A binder for the protease inhibitor Inh of Sulfitobacter litoralis faces a chemically mixed surface. The site is built from strands and loops in which hydrophobic side chains lie among glycines, small polar residues and charged groups. Covering the nonpolar parts is generally favorable, but any polar group buried along with them loses its water and needs a new partner.

The target sequence is: MKARVLKISLALALFAPVAAAAQSTTTTGDLSGTYHSVGMSCLKEKAGEAGGPVLIEPAGLKLAGLDCKFGGISSLARMSAVLIDASCMISGVPRTTRLFINQSPEGVTIVSRELGTFVLEKCG

The starting binder is a nanobody with this sequence: QVQLQESGGGLVQAGGSLRLSCAASGNIDNLKSVGWYRQAPGKERELVAGILGYLITSYADSVKGRFTISRDNAKNTVYLQMNSLKPEDTAVYYCAVSTNYFSTKPREKTYWGQGTQVTVSS

Residues are numbered sequentially along each chain, not by an antibody scheme. All structures and effects on binding here are computational predictions, not measurements. Each round mutates the best design so far, called the parent, and is judged against it.

## Round 1: I56R and S103I

I56R puts a charge into CDR2, the second of the nanobody's three binding loops, and S103I adds a hydrophobic side chain to CDR3. The starting design has no reliable placement on the target, so neither original residue has contacts to assign.

The pair is predicted to destabilize the complex, and the parent stays. The variant cannot be placed reliably either, which leaves no structural explanation.

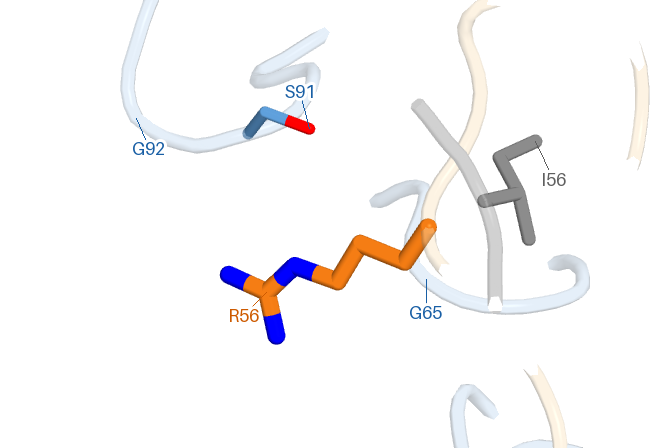
I56R near target Gly65, Ser91 and Gly92, with the old binder laid onto the new pose, the old side chain gray, the new one orange and target residues blue. Here and below, any dashes link polar atoms that lie close in one sampled model; the text goes by what most predictions agree on, which may be fewer bonds.

## Round 2: K32Y and T110L

K32Y trades a charge for an aromatic ring in CDR1, while T110L makes a CDR3 position larger and nonpolar. The parent's contacts are still undefined.

These mutations leave the nanobody a stronger predicted binder, and both are carried forward. A credible pose now emerges, with binder Tyr32 against target Thr117 and binder Leu110 against target Val38. Added nonpolar contact plausibly helps to settle the binder, though the two contributions cannot be separated.

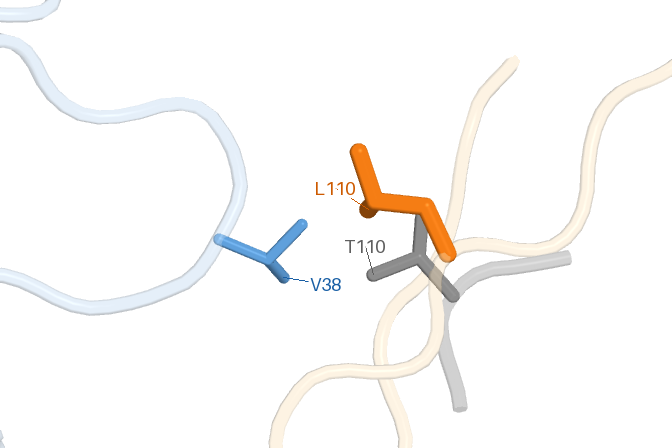
T110L beside target Val38.

## Round 3: T57I

In the parent, Thr57 of CDR2 hydrogen-bonds to target Ser91 through both its backbone and its side chain.

For T57I, the model expects binding to rise, and the variant becomes the parent. Ile57 keeps the backbone bond but has no hydroxyl, so the side-chain bond appears dispensable. Isoleucine is β-branched like threonine and may support the same extended backbone, but no new contact explains the gain.

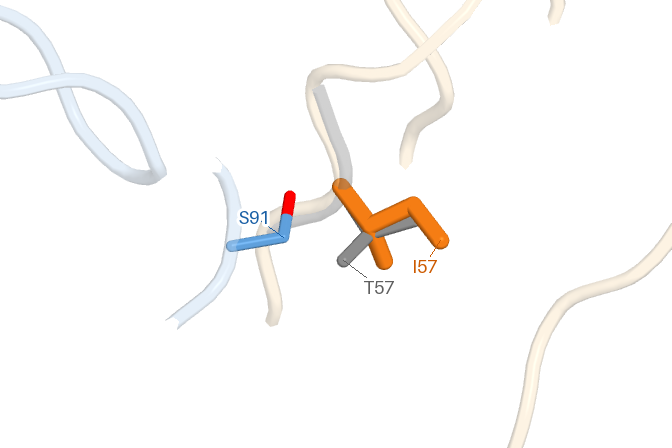
T57I beside target Ser91.

## Round 4: Y59S, Y101T and L110V

Three binder side chains shrink. Tyr59 in CDR2 only grazes target Ala50, Tyr101 in CDR3 has no consistent target contact, and Leu110 rests on target Val38.

With these mutations introduced, binding is predicted to weaken sharply, and none is kept. The model can no longer place the binder with confidence. Valine may reach the target less well, or either tyrosine may support the binder's own shape; this round cannot distinguish those possibilities.

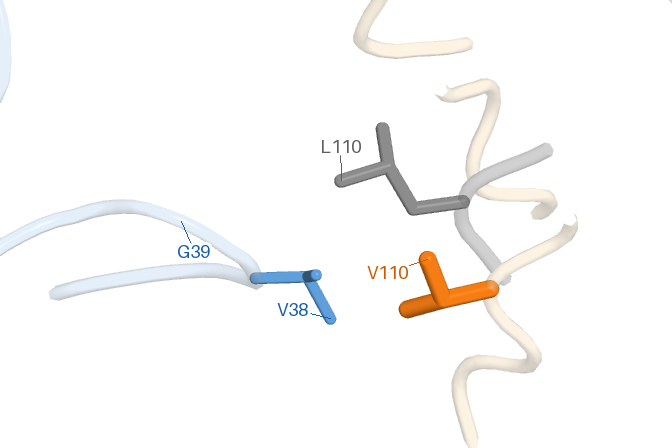
L110V with target Val38 and Gly39.

## Round 5: L52S

Leu52 in CDR2 lightly contacts a hydrophobic cluster on the target, made of Leu63, Leu115 and Phe118.

The computed outcome of L52S is a greatly destabilized complex, so the parent is retained. The variant has no dependable pose. A small polar serine probably leaves the cluster poorly covered, which suggests that even a residue with light contacts can matter a good deal.

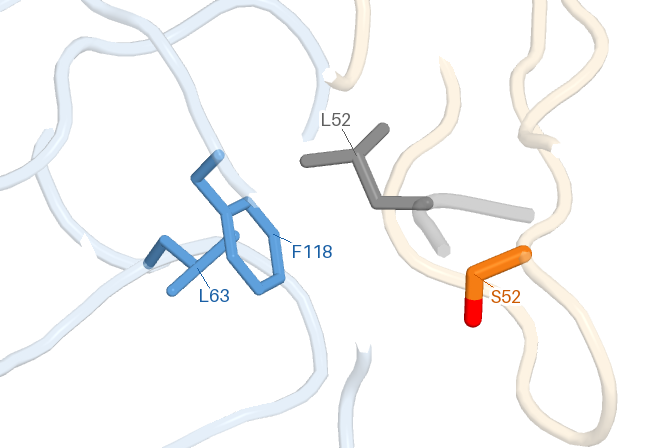
L52S with target Leu63 and Phe118.

## Round 6: Y59T

Binder Tyr59, which just brushes target Ala50, now changes alone to threonine.

Y59T leaves the nanobody a far weaker binder in the prediction and is discarded. The pose again becomes uncertain. So slight a contact does not explain so large a loss, and the ring may instead brace the nanobody's own structure. Removing it could also have contributed to the result of round 4.

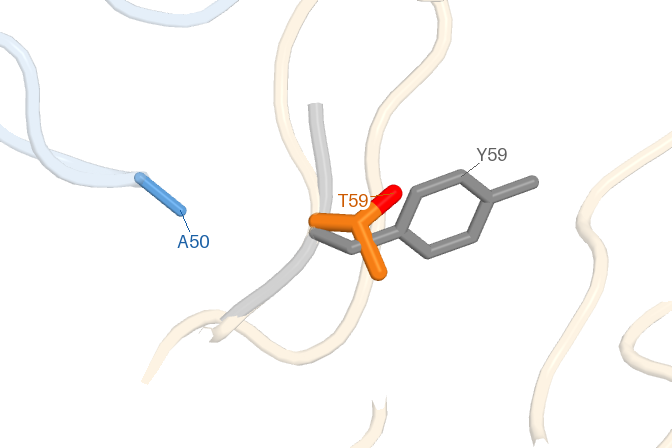
Y59T near target Ala50, with the variant laid onto the earlier design's pose.

## Round 7: L55I, S58A and E108G

In CDR2, Leu55 lies against target Arg95, Glu114 and Leu115, and its backbone hydrogen-bonds to target Ser91. Binder Ser58 contacts target Ala50 and Ala64, while Glu108 in CDR3 skims target Ser37, Val38 and Val119.

For this combination, the model expects binding to rise, and all three mutations enter the parent. Ile55 exchanges target Arg95 for Ile90 and keeps its other partners. Ala58 sits on target Ala64, and Gly108 retains only a faint contact with target Val38. Better matching of nonpolar surfaces is a reasonable explanation, though no single mutation can take the credit.

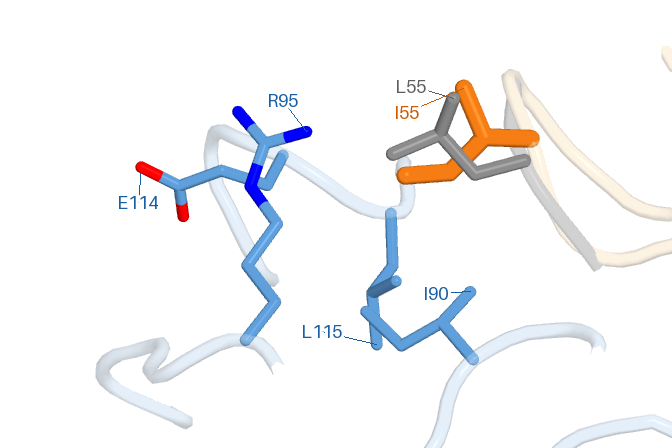
L55I among target Ile90, Arg95, Glu114 and Leu115.

## Round 8: S98I

Ser98 in CDR3 makes no lasting contact with the target, and isoleucine adds nonpolar bulk there.

If S98I is introduced, predicted binding stays about the same, so the parent stands. Ile98 grazes target Ser37 and Val38, and binder Phe102 gains contact with target Val119. Meanwhile binder Tyr32 and Tyr101 lose their packing against target Thr117, and Tyr32 loses its hydrogen bond to that residue's backbone. The gains and losses may simply cancel.

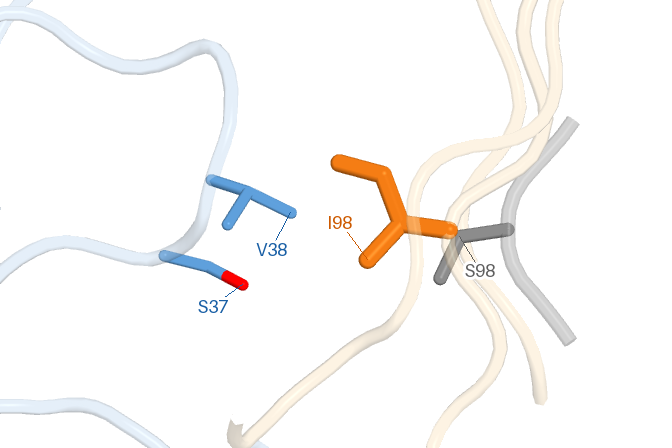
S98I with target Ser37 and Val38.

## Round 9: L52Y

Binder Leu52, at the fringe of target Leu63, Leu115 and Phe118, is replaced by the larger tyrosine.

L52Y is predicted to stabilize the complex and is carried forward. Tyr52 presses against target Met40 and Leu63, although binder Tyr101 loses contact with target Thr117. Taken with the serine variant, this suggests a hydrophobic space that serine leaves open, leucine partly fills and tyrosine fills more completely.

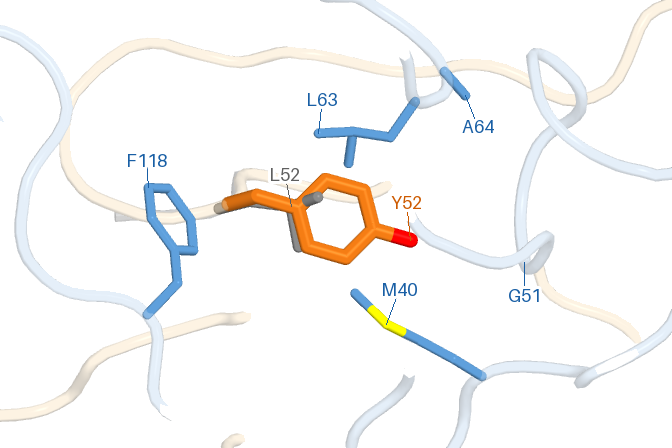
L52Y with target Met40, Gly51, Leu63, Ala64 and Phe118.

## Round 10: L110S

Binder Leu110 lies against target Val38, and serine offers a shorter, polar alternative.

L110S makes the nanobody a weaker predicted binder, so leucine stays. Ser110 scarcely reaches the valine. Because this mutation comes alone, it supports the inference that nonpolar packing at this position is useful, which rounds 2 and 4 could not isolate.

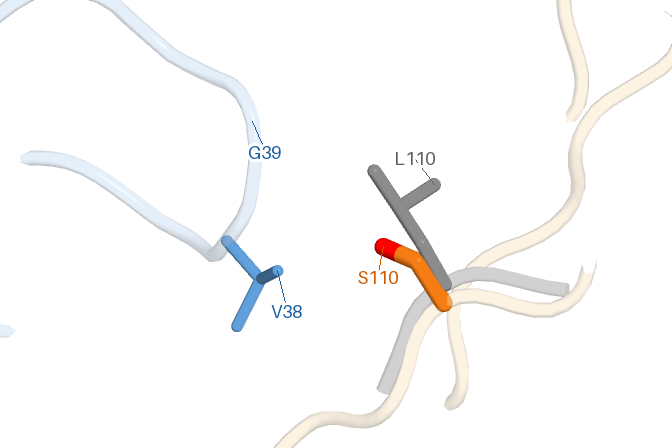
L110S with target Val38 and Gly39.

## Round 11: S103E

S103E adds a negative charge to CDR3 at a serine with no persistent target contact.

Here the model expects binding to hold, and the mutation is not adopted. Glu103 also finds no steady partner on the target, which probably explains why the charge is tolerated. A hydrogen bond from binder Asn100 to the backbone of target Val119 disappears without an evident net cost.

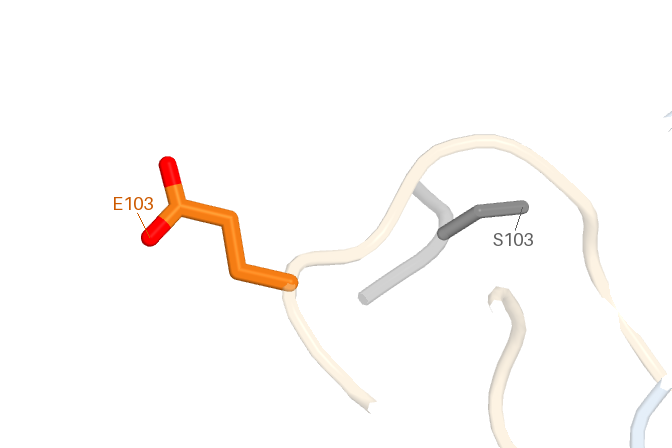
S103E, with the old binder laid onto the new pose and no target residue close enough to be drawn.

## Round 12: N30S and Y54R

Asn30 in CDR1 has no regular partner on the target. Tyr54 in CDR2 lies over target Leu115 and Gly116, and its backbone hydrogen-bonds to that of Leu115.

If N30S and Y54R are introduced, binding is expected to weaken, and the parent is unchanged. Arg54 preserves those contacts and also reaches target Glu114. Elsewhere, binder Tyr32 loses contact with target Phe118, and binder Asn100 loses its bond to the backbone of target Val119. A flexible arginine may suit this loop less well than a flat ring, although N30S could also be responsible.

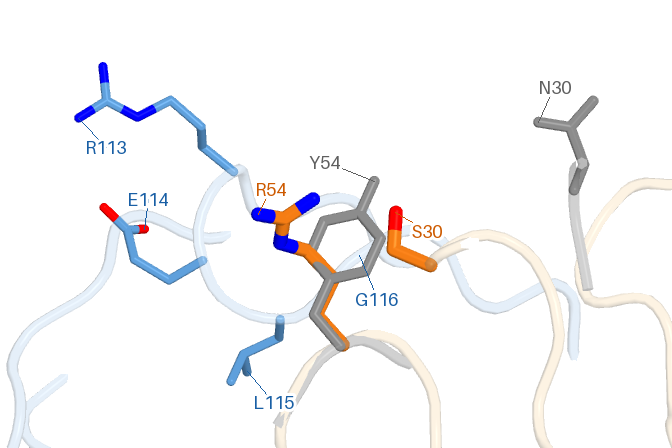
Y54R and N30S, with target Arg113, Glu114, Leu115 and Gly116.

## Round 13: Y54W and Y101H

Y54W enlarges the binder ring that covers target Leu115 and Gly116. Y101H changes a CDR3 tyrosine that has no steady hold on the target.

The modelled outcome is a more stable complex, and both mutations are kept. Trp54 maintains the packing and the backbone bond, while His101 brushes target Val119. Binder Tyr32 and Pro106 gain contacts with target Leu120 and His36, respectively, as binder Leu47 and Ile56 lose theirs with target Gly51 and Phe118. The benefit may come from a small resettling of the interface and cannot be assigned to either mutation.

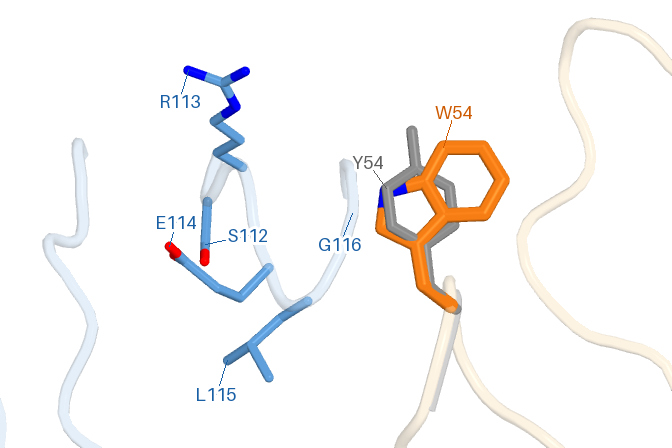
Y54W beside the target stretch from Ser112 to Gly116.

## Round 14: I56Y, N100W and L110Y

Three binder positions receive large aromatic side chains. Ile56 sits against target Gly65, Leu66 and Leu115. Binder Asn100 hydrogen-bonds to the backbone of target Thr117 and Val119 and packs against the latter, while binder Leu110 covers target Val38.

These mutations leave the nanobody a much weaker predicted binder, and all are dropped. No trustworthy pose remains. The rings may crowd places that are already filled, and tryptophan cannot reproduce the hydrogen bonding of asparagine's amide, but which change does the harm is unresolved.

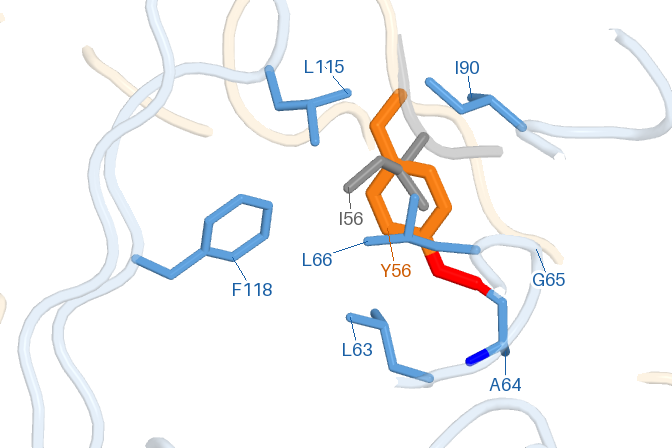
I56Y among target Leu63, Ala64, Gly65, Leu66, Ile90, Leu115 and Phe118.

## Round 15: W54H, S98T and K109R

Binder Trp54 rests on target Leu115 and Gly116, with its backbone bonded to that of Leu115. Ser98 and Lys109 in CDR3 each make only glancing contact with target Val38.

For these mutations, the model expects binding to rise, and all three are adopted. His54 keeps the tryptophan's contacts and adds target Glu114, which binder Ile55 gives up. Thr98 grazes target Ser37 and Val38, and Arg109 still only brushes that valine. The backbone of binder Arg107 gains a hydrogen bond to target Glu121. That bond, or the fit of a compact polar ring beside a glutamate, may account for the gain, but the mutations are not tested separately.

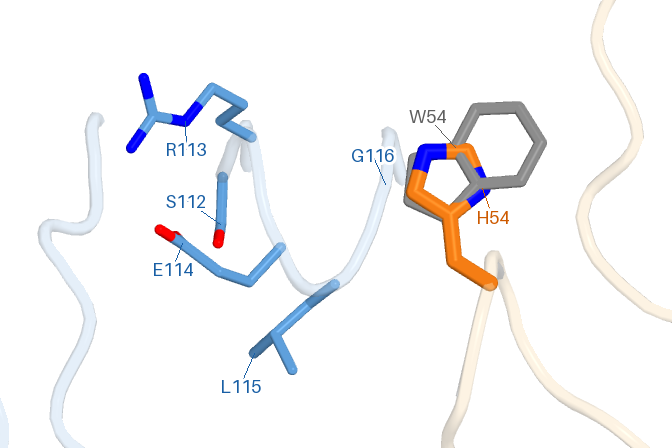
W54H beside the target stretch from Ser112 to Gly116.

## The final design and what the target wants

The design from round 15 is the best overall, with a confidently modelled interface and far better predicted binding than the start. It carries K32Y, L52Y, Y54H, L55I, T57I, S58A, S98T, Y101H, E108G, K109R and T110L.

Its sequence is: QVQLQESGGGLVQAGGSLRLSCAASGNIDNLYSVGWYRQAPGKERELVAGIYGHIIIAYADSVKGRFTISRDNAKNTVYLQMNSLKPEDTAVYYCAVTTNHFSTKPRGRLYWGQGTQVTVSS

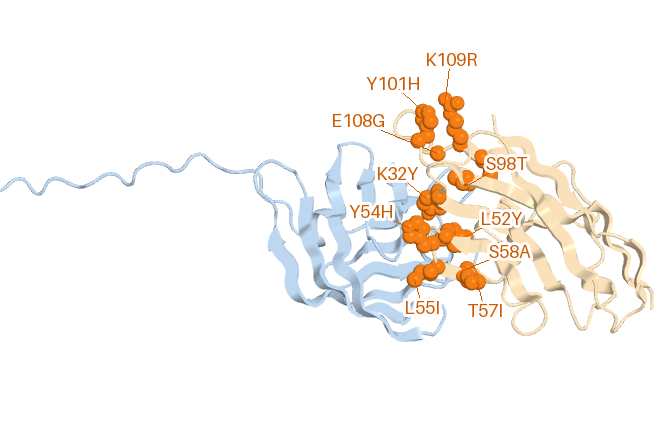
The whole final complex, with the target pale blue, the binder pale orange and the side chains that differ from the start as orange spheres.

The predictions favor a largely hydrophobic CDR2 held in register by backbone hydrogen bonds. Single mutations support tyrosine at binder position 52, against target Met40 and Leu63, and isoleucine at 57. Binder Ile55 and Ile56 together cover target Ile90, Leu115, Gly65 and Leu66, while the backbones of binder residues 55 and 57 bond to target Ser91. Binder Ala58 and framework Leu47 meet target Ala64 and Ala50. A ring seems preferable to arginine at binder position 54, although that evidence comes only from combined mutations.

Outside CDR2, the favored design has an aromatic Tyr32 against target Ser37, Met40, Phe118 and Leu120, and a nonpolar Leu110 on target Val38. Binder Phe102 covers target Val119, and binder Pro106 meets target His36 and Val38. Polar anchoring comes from binder Asn100, which bonds to the target backbone at Thr117 and Val119, and from binder Arg107, which forms a salt bridge with target Glu106 amid a network of hydrogen bonds. Neither anchor is tested by a mutation of its own in isolation.

The predictions argue against serine at binder positions 52 and 110, against replacing binder Tyr59 with a small polar residue, and against loading positions 56, 100 and 110 with large rings all at once. They favor filling the available hydrophobic space while keeping the backbone hydrogen bonds in place.